The target was a bacterial AlpA family phage regulatory protein. Its binding site combined a helical face, carrying a tyrosine and two lysines, with neighbouring strands and arginine-bearing loops.

Target sequence: MSQSPPALNVPSVGFMRLSQVLKIIPVGKTLWYAGVKEGRFPQPVKLGPRTAAYRVQDITALIERLGQNERVA

Starting minibinder, 94 residues: GEEEEEEREAEAFLEYAEEALGNGDIDEDLVLAVVENAYERENSPRAQRIYKNALRHLKENDPEFFEELKEYVKEEFDPEVVRFFDRIIREVMQ

Modelled complex:
């Protein structure tokens, strides 16, 4: 018997490759890495000798910041 | 203006790439961004030096990745960018 819909938070766990990140934060790679260098965007996590990725929670938090107060003209 | 902002972004990118080289934190996504930036900045001696250093680092420390990168560049970029990259590769291979 179904009950009321669960009131779940939506945090997902996992990692996103840069190409996935740039599909939802549509900036160029140069701007992205410049932002990482300057501390505006999250640092990647190294998952292997050739592979870096970003924690989903860090990307989600960034999107919230960009949507609220981090606007550039 | 817009040109000044693009130059600042490119400079910050190059600083990031230099630090990643020094730390051994080079990954596939960064290397492809470096190749693309090198082609766009062919008139910058600093950018060209960083690109060659990145490729030398890969050749010396991860030769399998270095060989895979050469094929990946051919798949990802237009022939003009590929010819540019091949020229840089020949300089690194001497």
């Amino acid at each position: 018997m179904s009950q009321s819909p669960p009131a779940l938070n939506v945090p997902s766990v996992g990692f996103m490759r840069l190409s996935q990140v740039l599909k939802i934060i549509p900036v160029g790679k140069t701007l992205w890495y410049a932002g990482v260098k300057e501390g505006r965007f999250p640092q990647p996590v190294k998952l292997g000798p050739r592979t870096a990725a970003y924690r989903v929670q860090d990307i989600t938090a960034l999107i919230e910041r960009l949507g609220q107060n981090e606007r550039v003209a | 203006g817009e040109e000044e902002e693009e130059e600042r972004e490119a400079e910050a990118f190059l600083e990031y790439a230099e630090e990643a080289l020094g730390n051994g934190d080079i990954d596939e996504d960064l290397v492809l961004a470096v190749v693309e930036n090198a082609y766009e900045r062919e008139n910058s001696p600093r950018a060209q030096r960083i690109y060659k250093n990145a490729l030398r680092h890969l050749k010396e420390n991860d030769p399998e990745f270095f060989e895979e990168l050469k094929e990946y560049v051919k798949e990802e970029f237009d022939p003009e960018v590929v010819r540019f990259f091949d020229r840089i590769i020949r300089e690194v291979m001497q």

All structures and effects on binding here were computed, not measured. Each step mutated the parent sequence, meaning the best design so far. Residues belong to the binder unless marked as the target's.

Step 1 was A10H+Y16I, in helix 1, where A10 grazed target T30 and Y16 lay against target Y33, V36 and K37. The pair was predicted to diminish binding sharply. I16 no longer reached target V36, and E9 and A12 lost their packing, suggesting that the broad aromatic ring helped seat this helix.

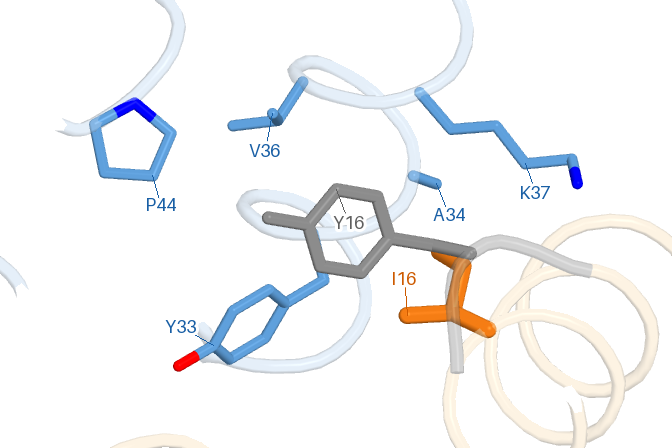
Y16I beside target Y33, V36 and K37, with the old side chain gray, the new one orange and target residues blue. Throughout, dashed lines are the polar contacts of just the one model drawn; the text follows the consensus of the predictions, so the two can differ.

Step 2 made E28T+F65W. In helix 2, E28 formed a salt bridge with target R17 and a backbone hydrogen bond with target R50, which F65 touched from helix 4. Predicted binding got a boost, and this became the parent sequence. T28 gave up the bridge but added a hydrogen bond to the backbone of target R50, while W65 lay against that arginine and E76 paired with target K29. Threonine's hydroxyl and tryptophan's larger ring could each have helped.

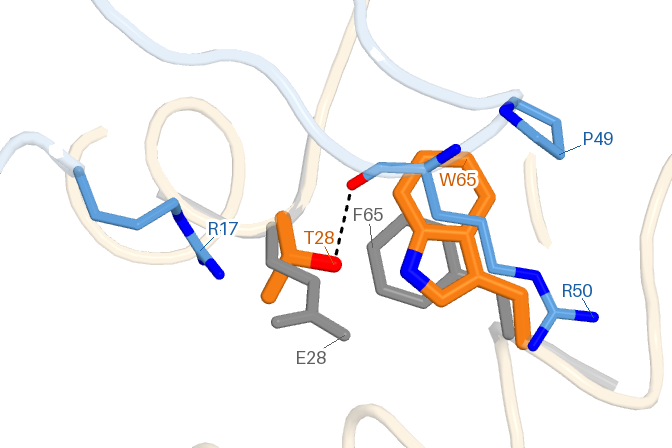
E28T+F65W with target R17, P49 and R50.

Step 3 tried F13A+D27S. F13 in helix 1 rested on target T30 and Y33, and loop residue D27 on target T51 and A52. Modelled binding diminished greatly. Both replacements kept those contacts, but T28 lost its added hydrogen bond, perhaps because the adjoining loop shifted.

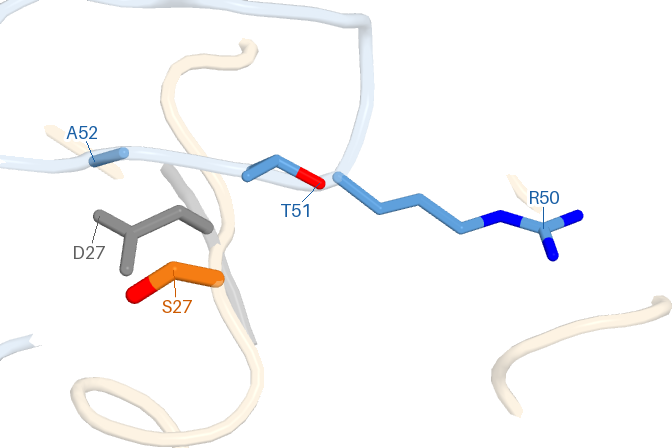
D27S near target R50, T51 and A52.

Step 4, A12M+E19R, altered helix 1 where A12 touched target A34 and E19 paired with target K37. Predicted binding hardly moved, so neither was kept. M12 also reached target K37 and E38. R19 put a positive charge near that lysine, but E15 took over the salt bridge, possibly offsetting the repulsion.

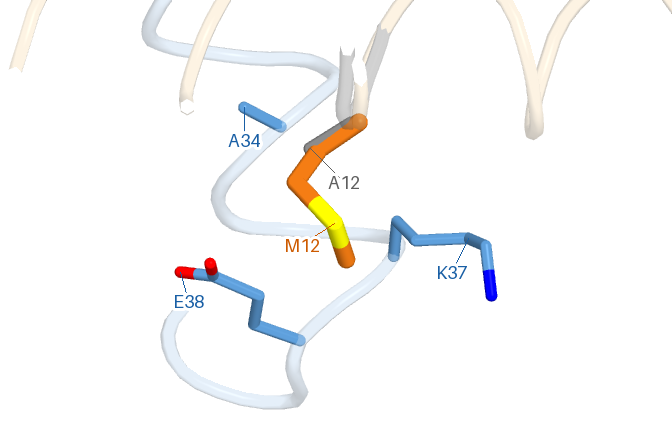
A12M with target A34, K37 and E38.

Step 5 combined F13A+N37L+E60R. F13 contacted target T30 and Y33, N37 in helix 2 only brushed target T30, and E60 in helix 3 had no lasting partner. The trio was predicted to boost binding and became the parent sequence. A13 kept both contacts, L37 settled on target T30, and I26 gained contact with target R50, while R60 stayed free. Leucine plausibly suited the threonine's methyl group, though no mutation was tested alone.

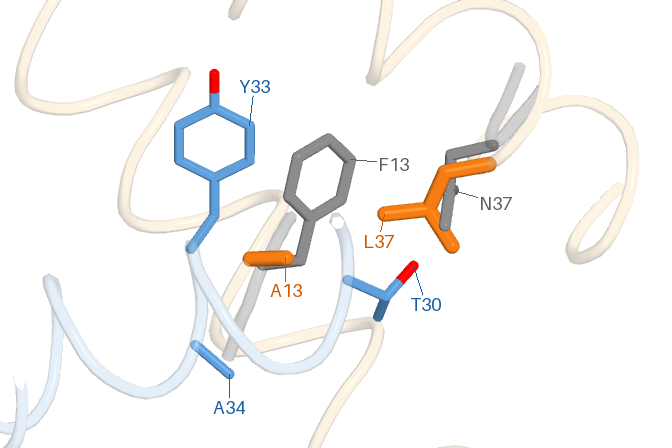
F13A+N37L facing target T30, Y33 and A34.

Step 6 was A12E+E19V+I26Q. A12 sat on target A34, E19 bridged to target K37, and loop residue I26 had a backbone hydrogen bond to target K46 and leaned on target R50. Computed binding diminished steeply. E12 approached the like-charged target E38, V19 lost the bridge, and Q26 only skimmed target P49 and R50. New salt bridges from E15 and D25 apparently could not compensate.

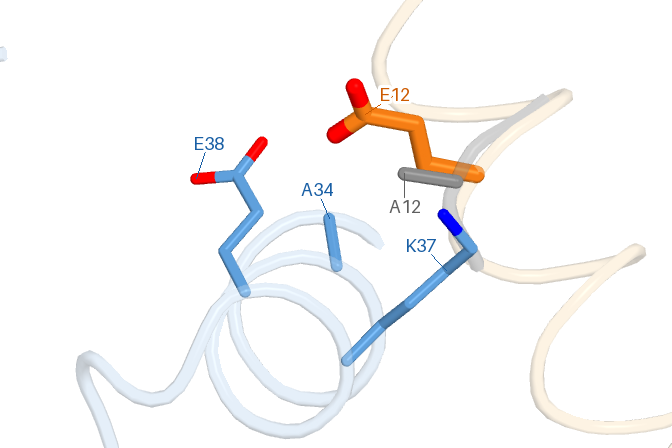
A12E beside target A34, K37 and E38.

Step 7 introduced E11A+A33F. E11 had no stable target contact, while A33 in helix 2 met target K29. This was predicted to diminish binding. F33 spread across target K29, T30 and Y33, but L37 and I26 lost their packing, so the ring may have displaced useful contacts.

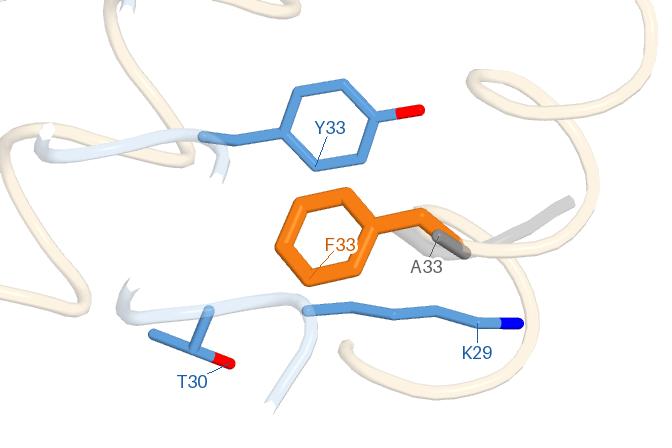
A33F with target K29, T30 and Y33.

Step 8, E19D+E71Q, changed the partner of target K37 and a helix 4 residue outside the interface. The prediction was essentially level, and the parent sequence stayed. D19 preserved the salt bridge, suggesting that a shorter acid sufficed.

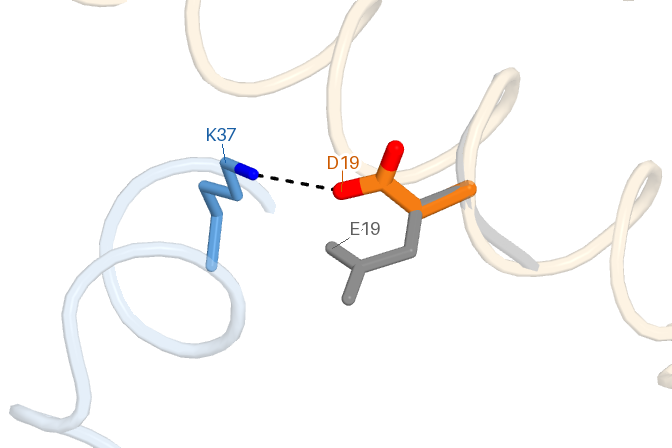
E19D opposite target K37.

Step 9 tested E7A+E19D, again shortening the partner of target K37, alongside E7, which made no regular contact. Modelled binding was about unchanged, and neither was adopted. D19 again held the bridge, and a new one between R8 and target E38 brought no evident benefit.

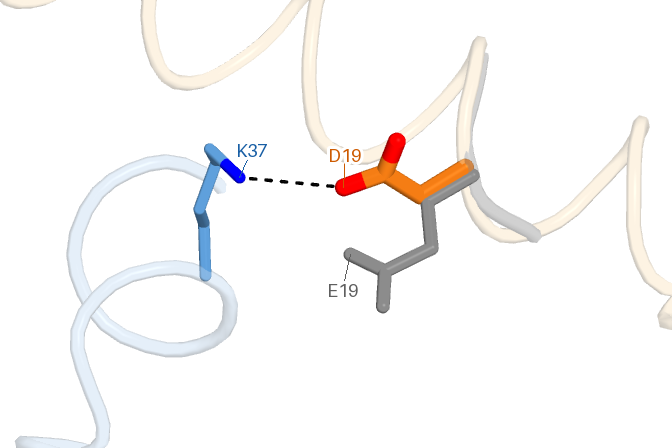
E19D and target K37.

Step 10 made A33F+H57S, with A33 resting on target K29 and H57 in helix 3 lacking a target partner. Expected binding diminished. F33 again covered target K29, T30 and Y33 while L37 lost its contact. Seeing this with different companion mutations pointed to phenylalanine's bulk as the cause.

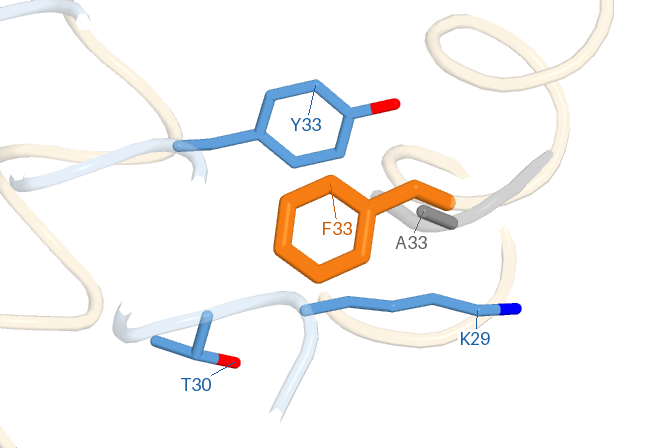
A33F near target K29, T30 and Y33.

Step 11 shortened two acids with E15D+E68D. E15 grazed target K37, and E68 in helix 4 paired with target R50. Predicted binding held steady, leaving the parent sequence in place. D15 lay against the lysine and D68 kept its bridge, so charge seemed to matter more than length.

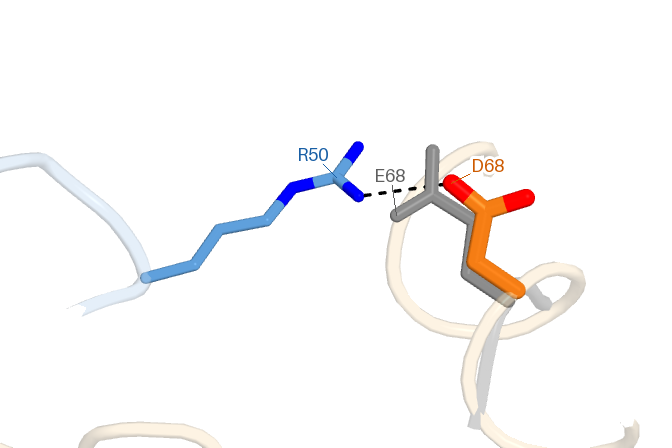
E68D by target R50, with the old binder laid onto the new pose.

Step 12 was A10D+I26A+E64K. A10 brushed target T30, I26 contacted target K46 and R50, and E64 in helix 4 bridged to that arginine. Together they diminished predicted binding. D10 remained marginal, A26 retained only its backbone bond to target K46, and K64 lost the bridge. Removing both packing and negative charge around target R50 was the likely cost.

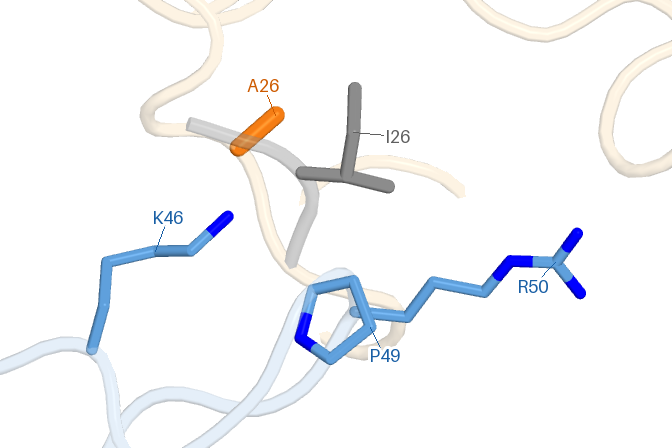
I26A with target K46, P49 and R50.

Step 13 tried G24E+D29N. Loop residue G24 scarcely met target K46, and D29 in helix 2 formed a salt bridge with target R17. Binding was predicted to diminish severely. E24 gained a backbone bond to target K46, while N29 turned to target L18 and K29. Losing the arginine's charged partner probably hurt, though replacing a flexible glycine might have too.

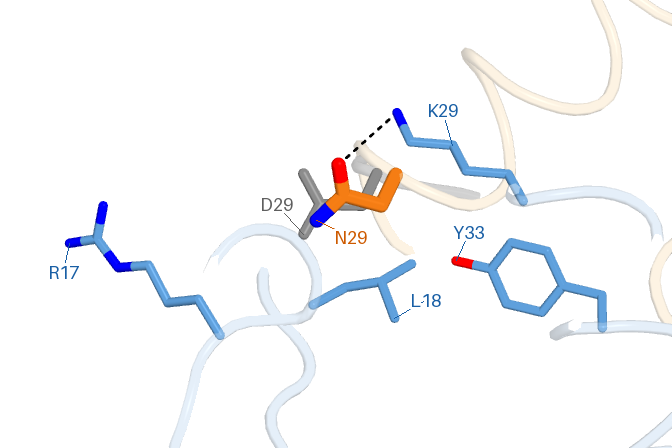
D29N among target R17, L18, K29 and Y33.

Step 14 combined A13E+G24H+D29A. A13 sat against target T30 and Y33, G24 grazed target K46, and D29 paired with target R17. Predicted binding diminished drastically. The complex could not be modelled reliably, leaving the new contacts unknown. Burying a charge at position 13 and removing the acid at 29 were both plausible causes.

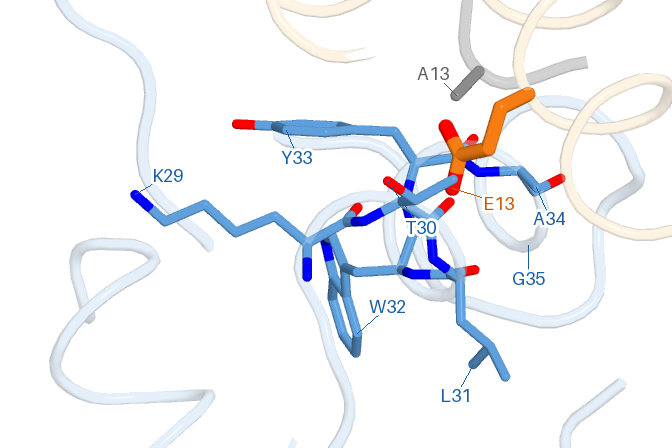
A13E near target T30, Y33 and A34, with the variant laid onto the earlier design's pose.

Step 15 made A10G+T28G+E68V. A10 lightly touched target T30, while T28 hydrogen-bonded to target R50 and E68 paired with its charge. In the model, binding diminished. G28 kept only the backbone-to-backbone bond, and V68 lost contact. Those losses could explain the result, and the glycines may also have loosened their helices.

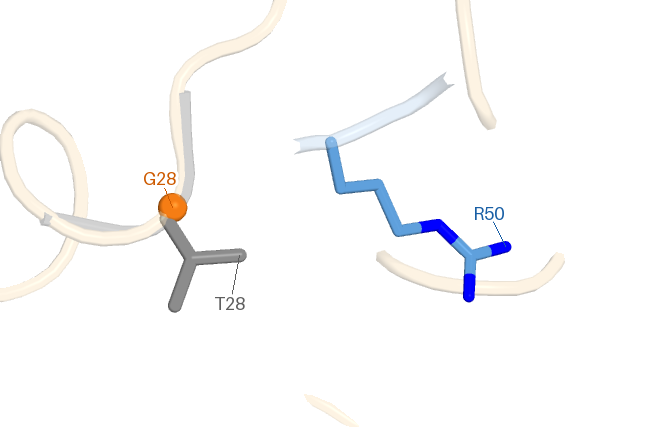
T28G beside target R50.

Step 16, A33V+W65A, changed the residues lying on target K29 and R50, respectively. It was predicted to diminish binding heavily. V33 added contact with target Y33, which A13 lost. A65 still touched target R50, but T28 lost its hydrogen bonds there, hinting that tryptophan had helped position the arginine. Crowding by valine may have contributed.

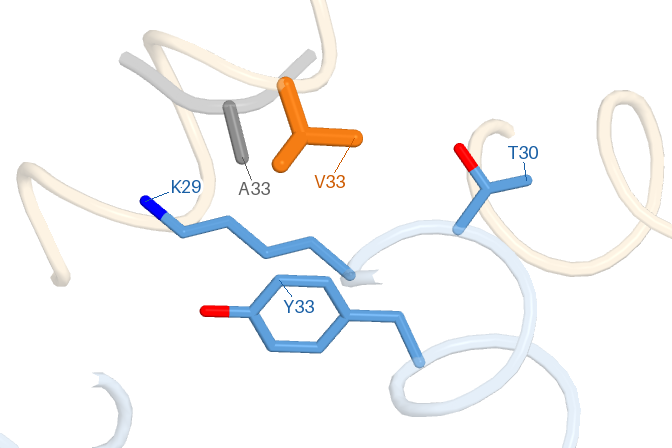
A33V with target K29, T30 and Y33.

Step 17 was E9Y+L30M. E9 in helix 1 rested on target L31, while L30 in helix 2 held target Y33 through packing and a backbone hydrogen bond. Computed binding was greatly diminished. Y9 extended to target A34 and A73, and M30 kept leucine's contacts, but A13, I26 and L37 each lost packing. The new side chains may have nudged the binder out of register.

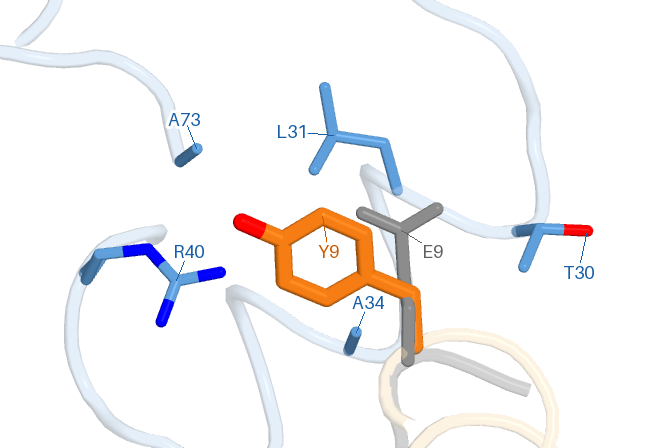
E9Y near target L31, A34 and A73.

Step 18 introduced L58I+W65R+E67R. Of these, only W65 consistently touched the target, at its R50. The set sharply diminished modelled binding. R65 still lay against that arginine, while I26 lost contact with it. Extra positive charge probably suited this region poorly, and I58 could have disturbed the binder's own packing.

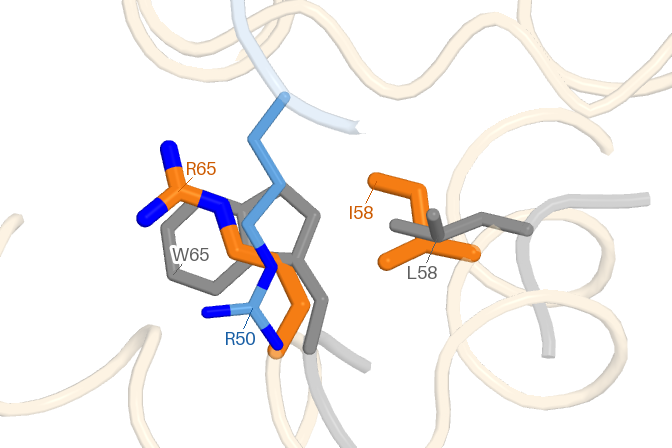
W65R+L58I with target R50.

Step 19 tested E15Q+A33L, where E15 skimmed target K37 and A33 met target K29. The pair was predicted to diminish binding. Q15 settled against target K37 and L33 reached target Y33, but L30 lost its hydrogen bond to that tyrosine. Again, position 33 seemed short of room.

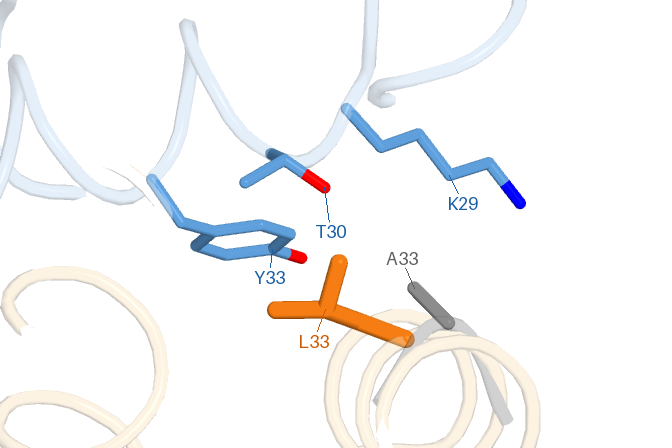
A33L beside target K29, T30 and Y33.

The best design came from step 5 and carried F13A+E28T+N37L+E60R+F65W. Its interface was modelled confidently, and the mutations together were predicted to boost binding greatly over the start.

Final sequence: GEEEEEEREAEAALEYAEEALGNGDIDTDLVLAVVELAYERENSPRAQRIYKNALRHLKRNDPEWFEELKEYVKEEFDPEVVRFFDRIIREVMQ

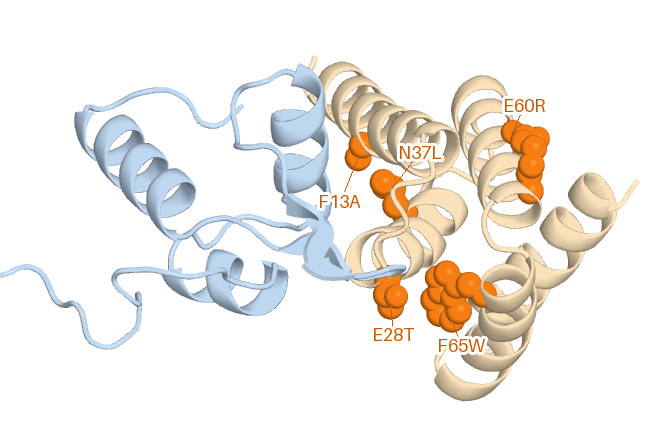
The final complex, with the target pale blue, the binder pale orange and side chains that differ from the start as orange spheres.

Overall, the predictions favored surrounding target R50 with a large aromatic at 65, a hydrophobic side chain at 26, threonine's hydrogen bonding at 28, and acids at 62, 64 and 68. They also favored an acid at 29 for target R17 and one within reach of target K37, with aspartate or glutamate serving at 19. On the target's helical face, the preferred arrangement was aromatic Y16 and aliphatic L30 against target Y33, leucine at 37 against target T30, and alanine at 33, with alanine also accommodated at 13. Since mutations came in groups, individual preferences remained inferences. The likely things to avoid were added bulk at 33, acids at 12 or 13, loss of the charge at 29, and positive charge near target R50.